The target is a WD40/YVTN/BNR-like repeat-containing protein from Deinococcus; the sequence shown may be one domain of it.

Target sequence: MVRERDGAGVFRTADGQDWTHLSDATAGASVLAAGPQPALYALDAQGLLVSPDGVTWTRRPDAPRGVHLDVHPDSGVLFLAGPDGAFRSTNQGRTWTSLALPEGARLIAVSPQNGDQLIAVGLSGAVYRSANGGGRWQ

Starting design, a 64-residue minibinder: MKPEIYYLKDPKTKKIILTKDPKMKVTDKLIKNLEEKFKDDPEAQIAIKELKENGQIFAPKILQ

A model of the two together, with the target as the first chain:
Amino acid sequence: MVRERDGAGVFRTADGQDWTHLSDATAGASVLAAGPQPALYALDAQGLLVSPDGVTWTRRPDAPRGVHLDVHPDSGVLFLAGPDGAFRSTNQGRTWTSLALPEGARLIAVSPQNGDQLIAVGLSGAVYRSANGGGRWQ
Amino acid sequence: MKPEIYYLKDPKTKKIILTKDPKMKVTDKLIKNLEEKFKDDPEAQIAIKELKENGQIFAPKILQ
């Protein structure tokens, strides 16, 4: 029994003033990100969820385990950091390419100005940089 | 269809995570409305400041 004032999950607004509750499906997620094709991404303890509108959420069962996610604002390319490394998807999380980071990652970020420029932080705390979209790390 | 702003509320931690559709334009009116709604939430204010300054909300700033 969940009251709307006590609701969790995802809300939306076009103006910052009038908010609509969309879904409880992502209530436990630790990451929320929006991509340029209308797609929302959430990470929870069971992995990656994707939604075209914030209302209907679909789990991506083949996504690697992730603790952090970034989305390029123009291309929509996803970058995922997790205990098994760093990964990239060009199709909204349906399939993934390993970026061959030498260890697991706790953070990944892509430059919004240059989609080939990445930073990853390993579980050791080491900082890795790439200038070619994760093909090679410093 | 329509570019919008979203937030996620975690019922355990009570944390708010804001994100913006990349195609939504940031106006002074939008920022003012967000600042008022989240005036008592320091983490949300950090995200709104990034939105105001950069037009986007980034993951933790490690890209300098």

Every structure and every binding outcome described here is computed; none has been measured.

Trial 1 takes the starting design as the running best and makes two substitutions in the binder, Tyr7 to Asn and Asp21 to Pro. Tyr7 lies in the first strand, where its backbone hydrogen-bonds with the target's Phe11 and its ring rests against the target's Phe11 and Trp19. Asp21, in a loop, only grazes the target's Ala34 and Gly35. The pair is predicted to diminish binding by a large margin, and the running best is unchanged. The model gives no trustworthy placement for either new residue. A likely factor is that the small, polar Asn suits the target's two aromatic rings poorly, though Pro21 may share the blame.

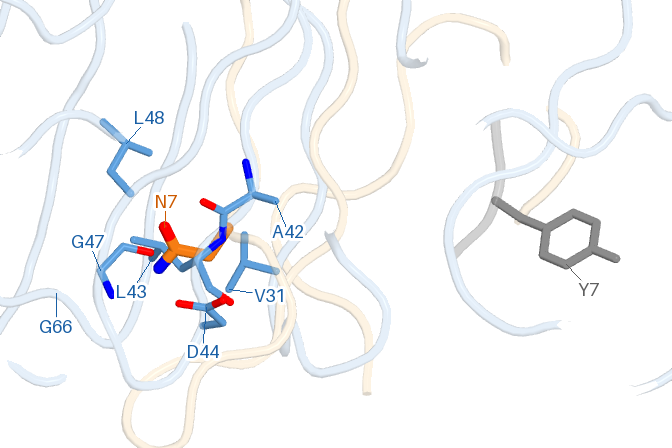
Close-up of binder Tyr7 to Asn, laid onto the earlier design's pose, with the old side chain gray, the new one orange and target residues including Val31, Leu43, Asp44 and Leu48 blue. In every panel, a dashed line is a polar contact in that particular model; the text follows the consensus of the predictions, so the two can differ.

Trial 2 combines Pro22 to Tyr with Lys37 to Ile. In the running best, Pro22 sits in a loop against the target's Ala34, Gly35, Pro36 and Pro73, while Lys37, on the first helix, lies along the target's Trp19. Binding is predicted to diminish greatly, so neither substitution is kept. Neither new side chain has a reliable modelled position, and the contacts alone do not show which change matters more.

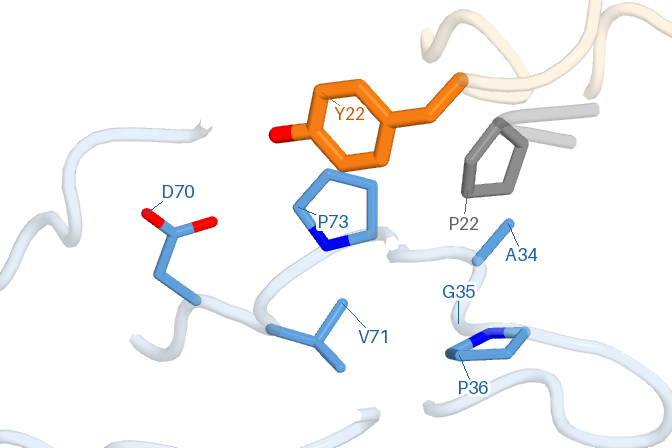
Close-up of binder Pro22 to Tyr, with target residues Ala34, Gly35, Pro36, Asp70, Val71 and Pro73 drawn.

Trial 3 pairs Lys37 to Ile with Ala59 to Glu. Lys37 again starts out against the target's Trp19; Ala59, in a loop near the end of the chain, makes only slight contact with the target's His68. This combination is predicted to diminish binding, and the running best stands. With no dependable pose for Ile37 or Glu59, the cause remains open.

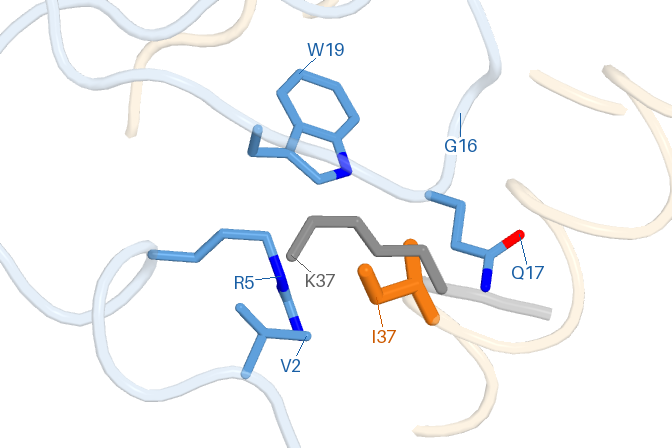
Close-up of binder Lys37 to Ile, with target residues Val2, Arg5, Gly16, Gln17 and Trp19 drawn.

Trial 4 changes Tyr6 to Phe and Lys23 to Ile. Tyr6, in the first strand, nestles among the target's Val10, Arg12, Leu22 and Leu40, and Lys23, in a loop, lies against the target's Pro36. The double variant is predicted to diminish binding and is set aside. Its interface is not modelled with confidence. Phe differs from Tyr only by lacking the hydroxyl group, and the earlier contacts show no hydrogen bond from that group to the target, so they do not explain the result.

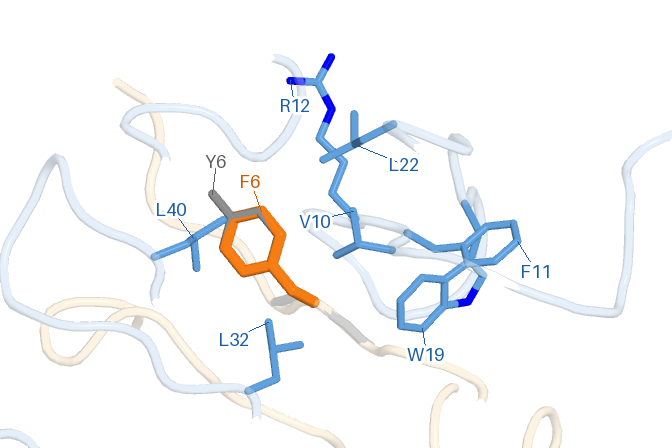
Close-up of binder Tyr6 to Phe, with target residues Val10, Phe11, Arg12, Trp19, Leu22, Leu32 and Leu40 drawn.

Trial 5 replaces two acidic residues with basic ones: Glu4 to Lys and Asp10 to Lys. Glu4, in a loop, forms a salt bridge with the target's Arg12 and also touches the target's Thr13 and Ala14. Asp10, at the end of the first strand, has only light contact with the target's Ala27. A large drop in binding is predicted, and the running best is retained. The new lysines have no reliable placement, but Lys4 would probably set a positive charge near Arg12 where a negative one had been.

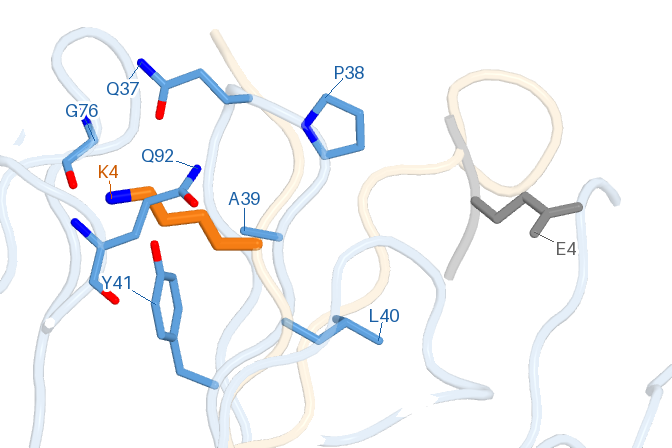
Close-up of binder Glu4 to Lys, laid onto the earlier design's pose, with target residues including Gln37, Pro38, Leu40, Tyr41 and Gln92 drawn.

Trial 6 makes three substitutions: Leu8 to Ile, Asn33 to Asp and Gln56 to Phe. Leu8, in the first strand, fills a space beside the target's Gly9, Thr26, Ala29 and Leu32. Asn33, on the first helix, uses its side chain to hydrogen-bond to the backbone of the target's Asp15 and also touches Gly16 and Gln17. Gln56, on the second helix, skims the target's Pro73 and Pro112. Together they are predicted to diminish binding severely, and none is carried forward. No confident contacts are available for the variant. One plausible contributor is the negative charge of Asp33 close to the target's Asp15, but the three effects cannot be separated.

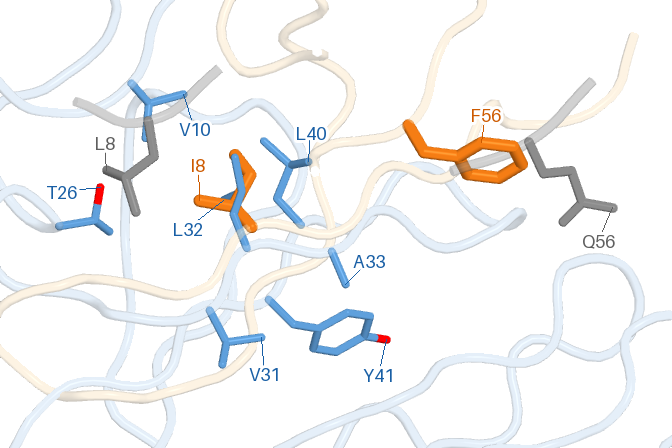
Close-up of binder Leu8 to Ile and Gln56 to Phe, laid onto the earlier design's pose, with target residues including Val10, Thr26, Val31, Leu32 and Leu40 drawn.

Trial 7 introduces Lys9 to Leu and Ile17 to Met. Lys9, in the first strand, has a backbone hydrogen bond with the target's Gly9, and Ile17, in the second strand, sits against the target's Ser30. Predicted binding is about the same, so the running best remains in place. Leu9 keeps the backbone bond and adds contact with the target's Gly7, while Met17 moves to the target's Val31 and Leu32. Elsewhere, the binder's Leu8 reaches Ser30 and its Leu63 reaches Val121, but its Lys23 leaves Pro36. These gains and losses may roughly cancel.

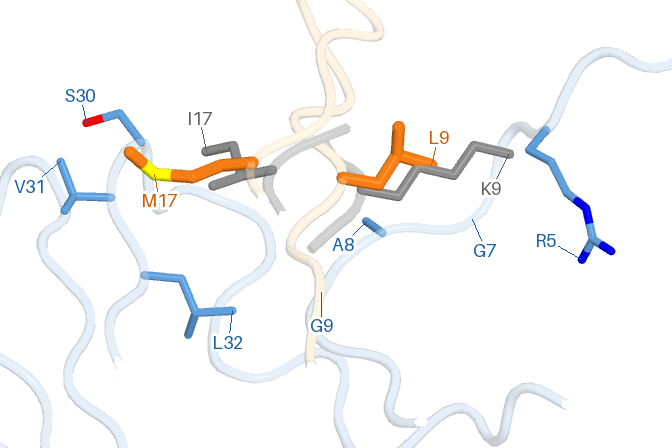
Close-up of binder Lys9 to Leu and Ile17 to Met, with target residues Arg5, Gly7, Ala8, Gly9, Ser30, Val31 and Leu32 drawn.

Trial 8 brings together Pro22 to Val, Asn33 to Asp and Ile62 to Ser. Pro22 occupies the loop site by the target's Ala34, Gly35, Pro36 and Pro73; Asn33 holds the Asp15 backbone and touches Gly16 and Gln17; Ile62, in the loop near the chain's end, covers the target's Ile119. The triple variant is predicted to diminish binding by a wide margin, leaving the running best as it was. The model is unsure where the new side chains go. As before, Asp33 may be unwelcome near the target's acidic Asp15, but the trial does not isolate it.

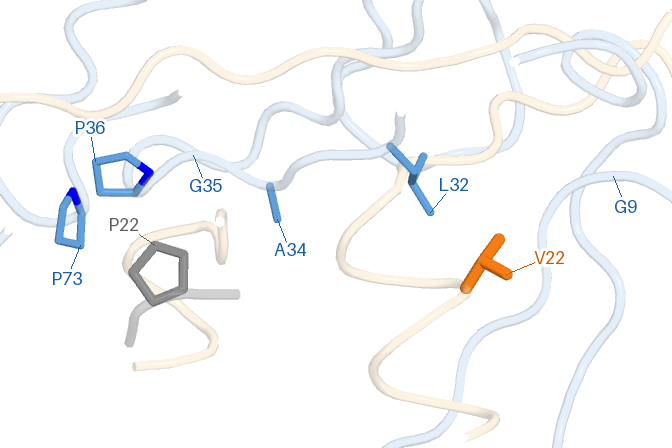
Close-up of binder Pro22 to Val, laid onto the earlier design's pose, with target residues Gly9, Leu32, Ala34, Gly35, Pro36 and Pro73 drawn.

Trial 9 substitutes Tyr6 to Lys, Tyr7 to Trp and Phe38 to Leu. Tyr6 contacts the target's Val10, Arg12, Leu22 and Leu40; Tyr7 pairs its backbone with Phe11 and lies on Phe11 and Trp19; Phe38, on the first helix, also meets Trp19. Binding is predicted to fall sharply, and all three changes are dropped. No firm pose emerges. Lys6 probably fits badly, since its charge would enter a largely nonpolar site that also holds the target's positive Arg12.

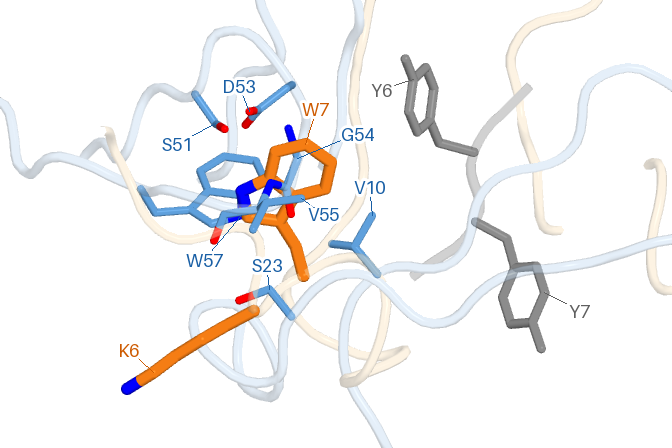
Close-up of binder Tyr7 to Trp and Tyr6 to Lys, laid onto the earlier design's pose, with target residues including Val10, Ser51, Asp53, Val55 and Trp57 drawn.

Trial 10 applies Ile5 to Leu and Lys14 to Asn. Ile5, in the first strand, shares a backbone hydrogen bond with the target's Thr13. Lys14, in the second strand, has no steady contact with the target. This pair is predicted to boost binding, and both substitutions enter the running best. Leu5 keeps the backbone bond and now touches the target's Thr13 and Trp19; Asn14 still touches nothing steadily. The binder's Ile17 gains Leu32, whereas Lys9 loses its bond with Gly9 and Pro11 loses Ala8 and Ala27. The added nonpolar contact from Leu5 is a reasonable explanation, though Asn14 was not tested separately.

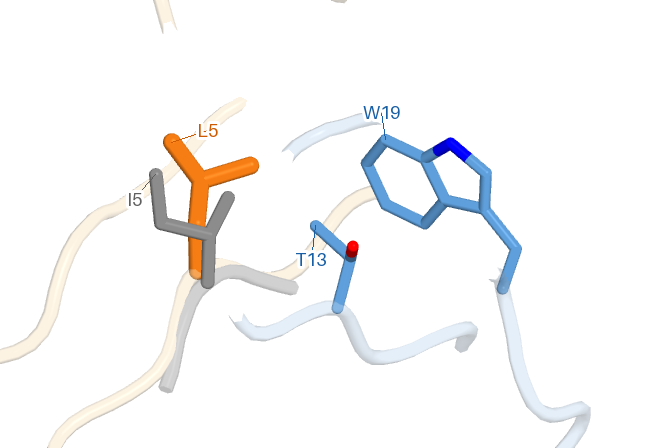
Close-up of binder Ile5 to Leu, with target residues Thr13 and Trp19 drawn.

Trial 11 alters two loop residues near the chain's end, Phe58 to Trp and Ile62 to Arg. Phe58 has no steady target contact, and Ile62 rests on the target's Ile119. The result is predicted to diminish binding, so the running best does not change. Trp58 comes only lightly near the target's Asp70, and Arg62 finds no lasting partner. Some contacts return elsewhere, including the binder's Lys9 with Gly9 and Pro11 with Ala8, but Ile17 loses Leu32. Exchanging a nonpolar side chain for a charged one beside Ile119 is a likely cost.

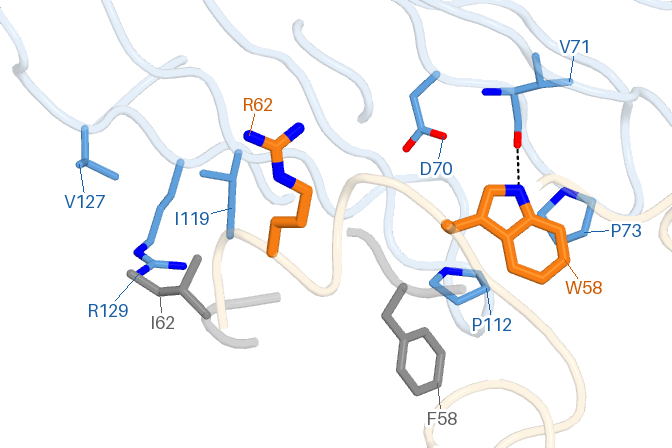
Close-up of binder Phe58 to Trp and Ile62 to Arg, with target residues including Asp70, Pro73, Pro112, Ile119 and Val127 drawn.

Trial 12 makes the substitutions Tyr7 to Leu and Gln64 to Arg. Tyr7 retains its backbone bond with the target's Phe11 and its contacts with Phe11 and Trp19, while Gln64, the final residue, just brushes Gln113. The model predicts a boost in binding, and the running best now carries both changes. Leu7 preserves all of Tyr7's listed contacts, and Arg64 has no steady ones. The binder's Met1 gains the target's Pro38, Ala39 and Leu40, while its Leu5 loses Trp19 and its Tyr6 loses Val10. The local contacts at position 7 therefore do not account for the gain.

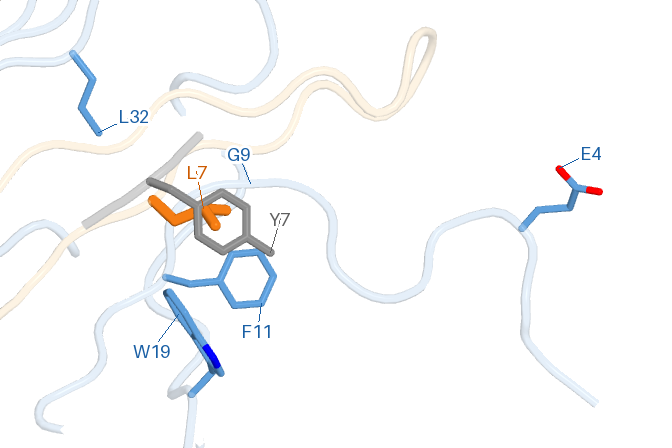
Close-up of binder Tyr7 to Leu, with target residues Glu4, Gly9, Phe11, Trp19 and Leu32 drawn.

Trial 13 tests Pro22 to Phe together with Gln56 to Leu. Pro22 still lies against the target's Ala34, Gly35, Pro36 and Pro73, and Gln56 grazes Pro112. Binding is predicted to diminish strongly; the running best holds. Phe22 touches Pro73 and Pro112 but gives up Ala34, Gly35 and Pro36, and Leu56 has no steady contact. The binder's Met1 also leaves Pro38, Ala39 and Leu40. Loss of the contacts around Gly35 probably contributes.

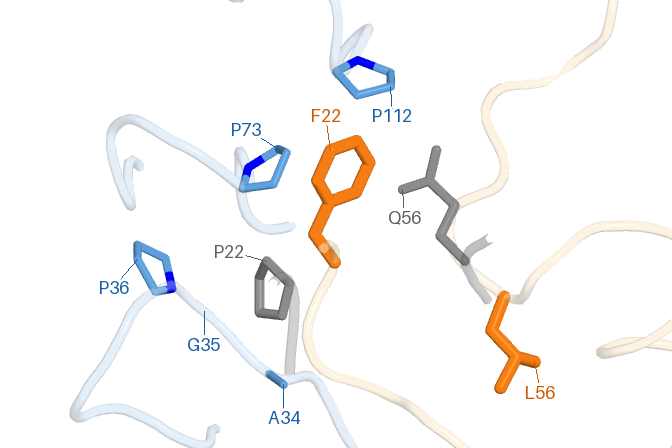
Close-up of binder Pro22 to Phe and Gln56 to Leu, with target residues Ala34, Gly35, Pro36, Pro73 and Pro112 drawn.

Trial 14 joins Tyr6 to Ile with Lys29 to Gln. Tyr6 contacts the target's Arg12, Leu22 and Leu40, and Lys29, on the first helix, slightly touches Asp15. A large predicted loss of binding follows, and neither residue is replaced in the running best. Ile6 stays on Arg12 and Leu40 and swaps Leu22 for Leu32; Gln29 has no steady contact. The binder's Met1 loses Ala39 and Pro52. The smaller, non-aromatic Ile may fill this site less well than Tyr.

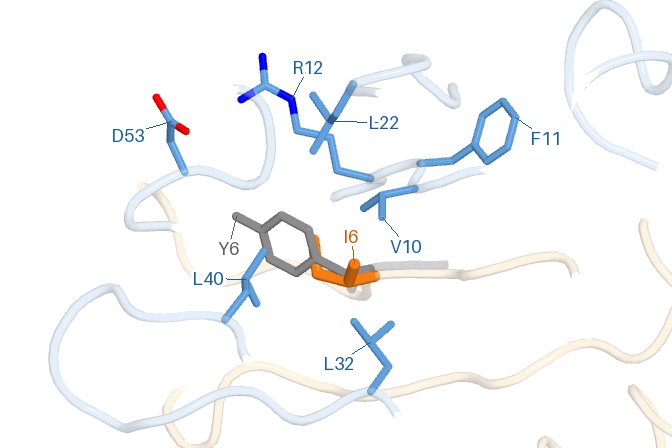
Close-up of binder Tyr6 to Ile, with target residues Val10, Phe11, Arg12, Leu22, Leu32, Leu40 and Asp53 drawn.

Trial 15 substitutes Asp10 to Asn, Pro11 to Lys and Ala59 to Lys. Asp10 barely meets the target's Ala27, Pro11 sits in a loop against Ala8 and Ala27, and Ala59 lightly touches His68 and Asp70. The trio is predicted to boost binding, and all three become part of the running best. The side chain of Asn10 hydrogen-bonds to the backbone of the target's Gly28 and Ala29. Lys11 stays on Ala8 and forms a backbone hydrogen bond with Ala27, while Lys59 is only loosely placed near Val110 and Pro112. The binder's Tyr6 regains Val10 and its Leu8 gains Ser30 and Val31, although Met1 loses several contacts. The new hydrogen bonds offer a plausible reason, but the substitutions were not separated.

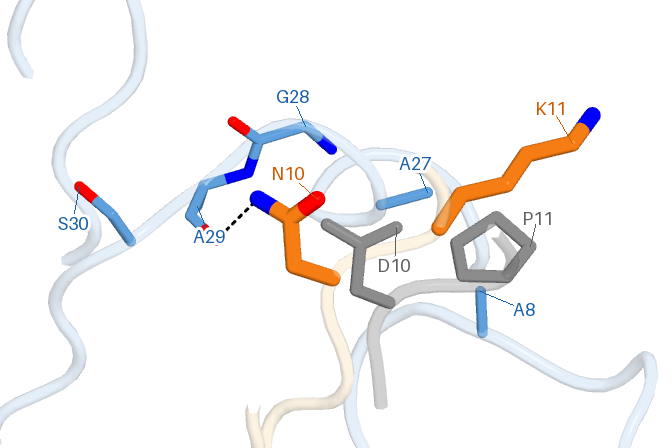
Close-up of binder Pro11 to Lys and Asp10 to Asn, with target residues Ala8, Ala27, Gly28, Ala29 and Ser30 drawn.

Trial 16 turns Leu7 to Gln and Ile62 to Val. Leu7 touches the target's Val2, Phe11 and Trp19 and keeps the backbone bond with Phe11; Ile62 covers Leu107 and Ile119. Binding is predicted to diminish greatly, and the running best is kept. Gln7 retains the backbone bond, Phe11 and Trp19 but loses Val2, while Val62 loses Leu107. Placing a polar side chain in this nonpolar spot is the likelier problem.

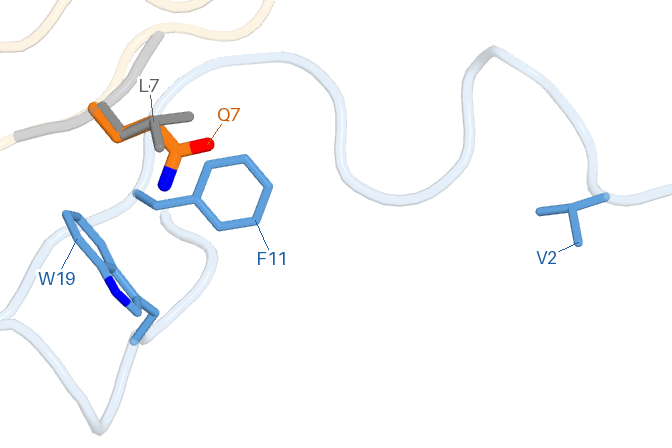
Close-up of binder Leu7 to Gln, with target residues Val2, Phe11 and Trp19 drawn.

Trial 17 exchanges Phe58 for Met and Ile62 for Thr. Phe58 lightly touches the target's Pro112 and Gln113, and Ile62 lies on Leu107 and Ile119. Predicted binding is essentially unchanged, and the running best stays. Met58 settles on Pro112, while Thr62 keeps Ile119 but loses Leu107. The one gain may offset the other loss.

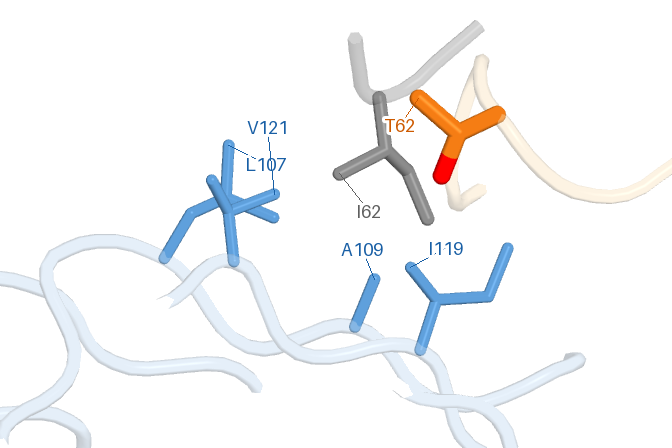
Close-up of binder Ile62 to Thr, with target residues Leu107, Ala109, Ile119 and Val121 drawn.

Trial 18 combines Lys9 to Arg, Lys23 to Asn and Lys37 to His. Lys9 has its backbone bond with the target's Gly9, Lys23 has no steady contact, and Lys37 lightly touches Met1, Gly16, Gln17 and Trp19. The model predicts little change in binding, so these substitutions are not adopted. The side chain of Arg9 hydrogen-bonds to the backbone of the target's Glu4, Arg5 and Gly7, and its backbone bond with Gly9 remains. His37 hydrogen-bonds to Glu4 and touches Arg5 and Trp19; Asn23 still has no steady contact. Meanwhile, the binder's Tyr6 loses Val10 and its Leu8 loses Ser30 and Val31, which may cancel the new polar contacts.

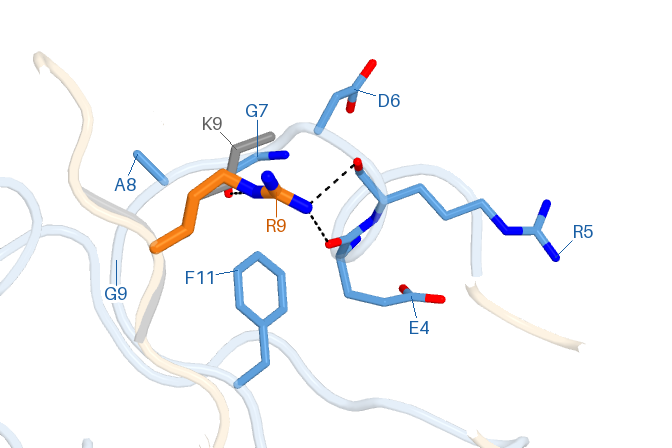
Close-up of binder Lys9 to Arg, with target residues Glu4, Arg5, Asp6, Gly7, Ala8, Gly9 and Phe11 drawn.

The overall best is the design reached in trial 15, which is predicted to bind far better than the starting design. It carries Leu5, Leu7, Asn10, Lys11, Asn14, Lys59 and Arg64: MKPELYLLKNKKTNKIILTKDPKMKVTDKLIKNLEEKFKDDPEAQIAIKELKENGQIFKPKILR

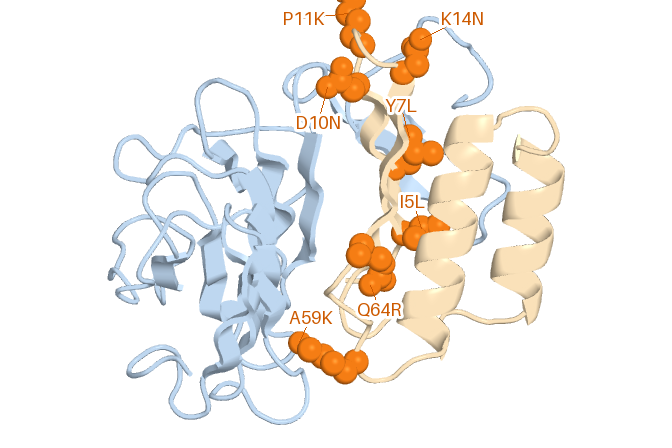
The whole final complex, with the target pale blue, the binder pale orange and the side chains that differ from the starting design shown as orange spheres.

The predictions favor a binder whose first strand carries much of the interface. Position 5 does well with Leu, and position 7 favors Leu over the polar Asn and Gln beside the target's Phe11 and Trp19; Trp7 appears only in a triple variant that fares badly. Tyr is the best choice seen at position 6, since Phe, Lys and Ile all come with losses, though never alone. Leu8 is best kept, on weaker evidence. Position 9 tolerates Lys, Leu or Arg while its backbone meets the target's Gly9. Asn10 and Lys11 add hydrogen bonds along the target's Ala27 to Ala29.

Around this strand, an acidic residue at position 4 suits the target's Arg12, and Asn33 suits the Asp15 backbone; reversing the charge at the first or adding a negative charge at the second accompanies large predicted losses. Pro22 is worth keeping by the target's Gly35 and Pro36, because Tyr, Val and Phe all appear in much weaker predicted binders. Position 17 accepts Ile or Met. Position 62 appears to accept Thr as well as Ile, but Arg there coincides with a loss. Most of these substitutions were tested in groups, so the advice for any single position remains provisional.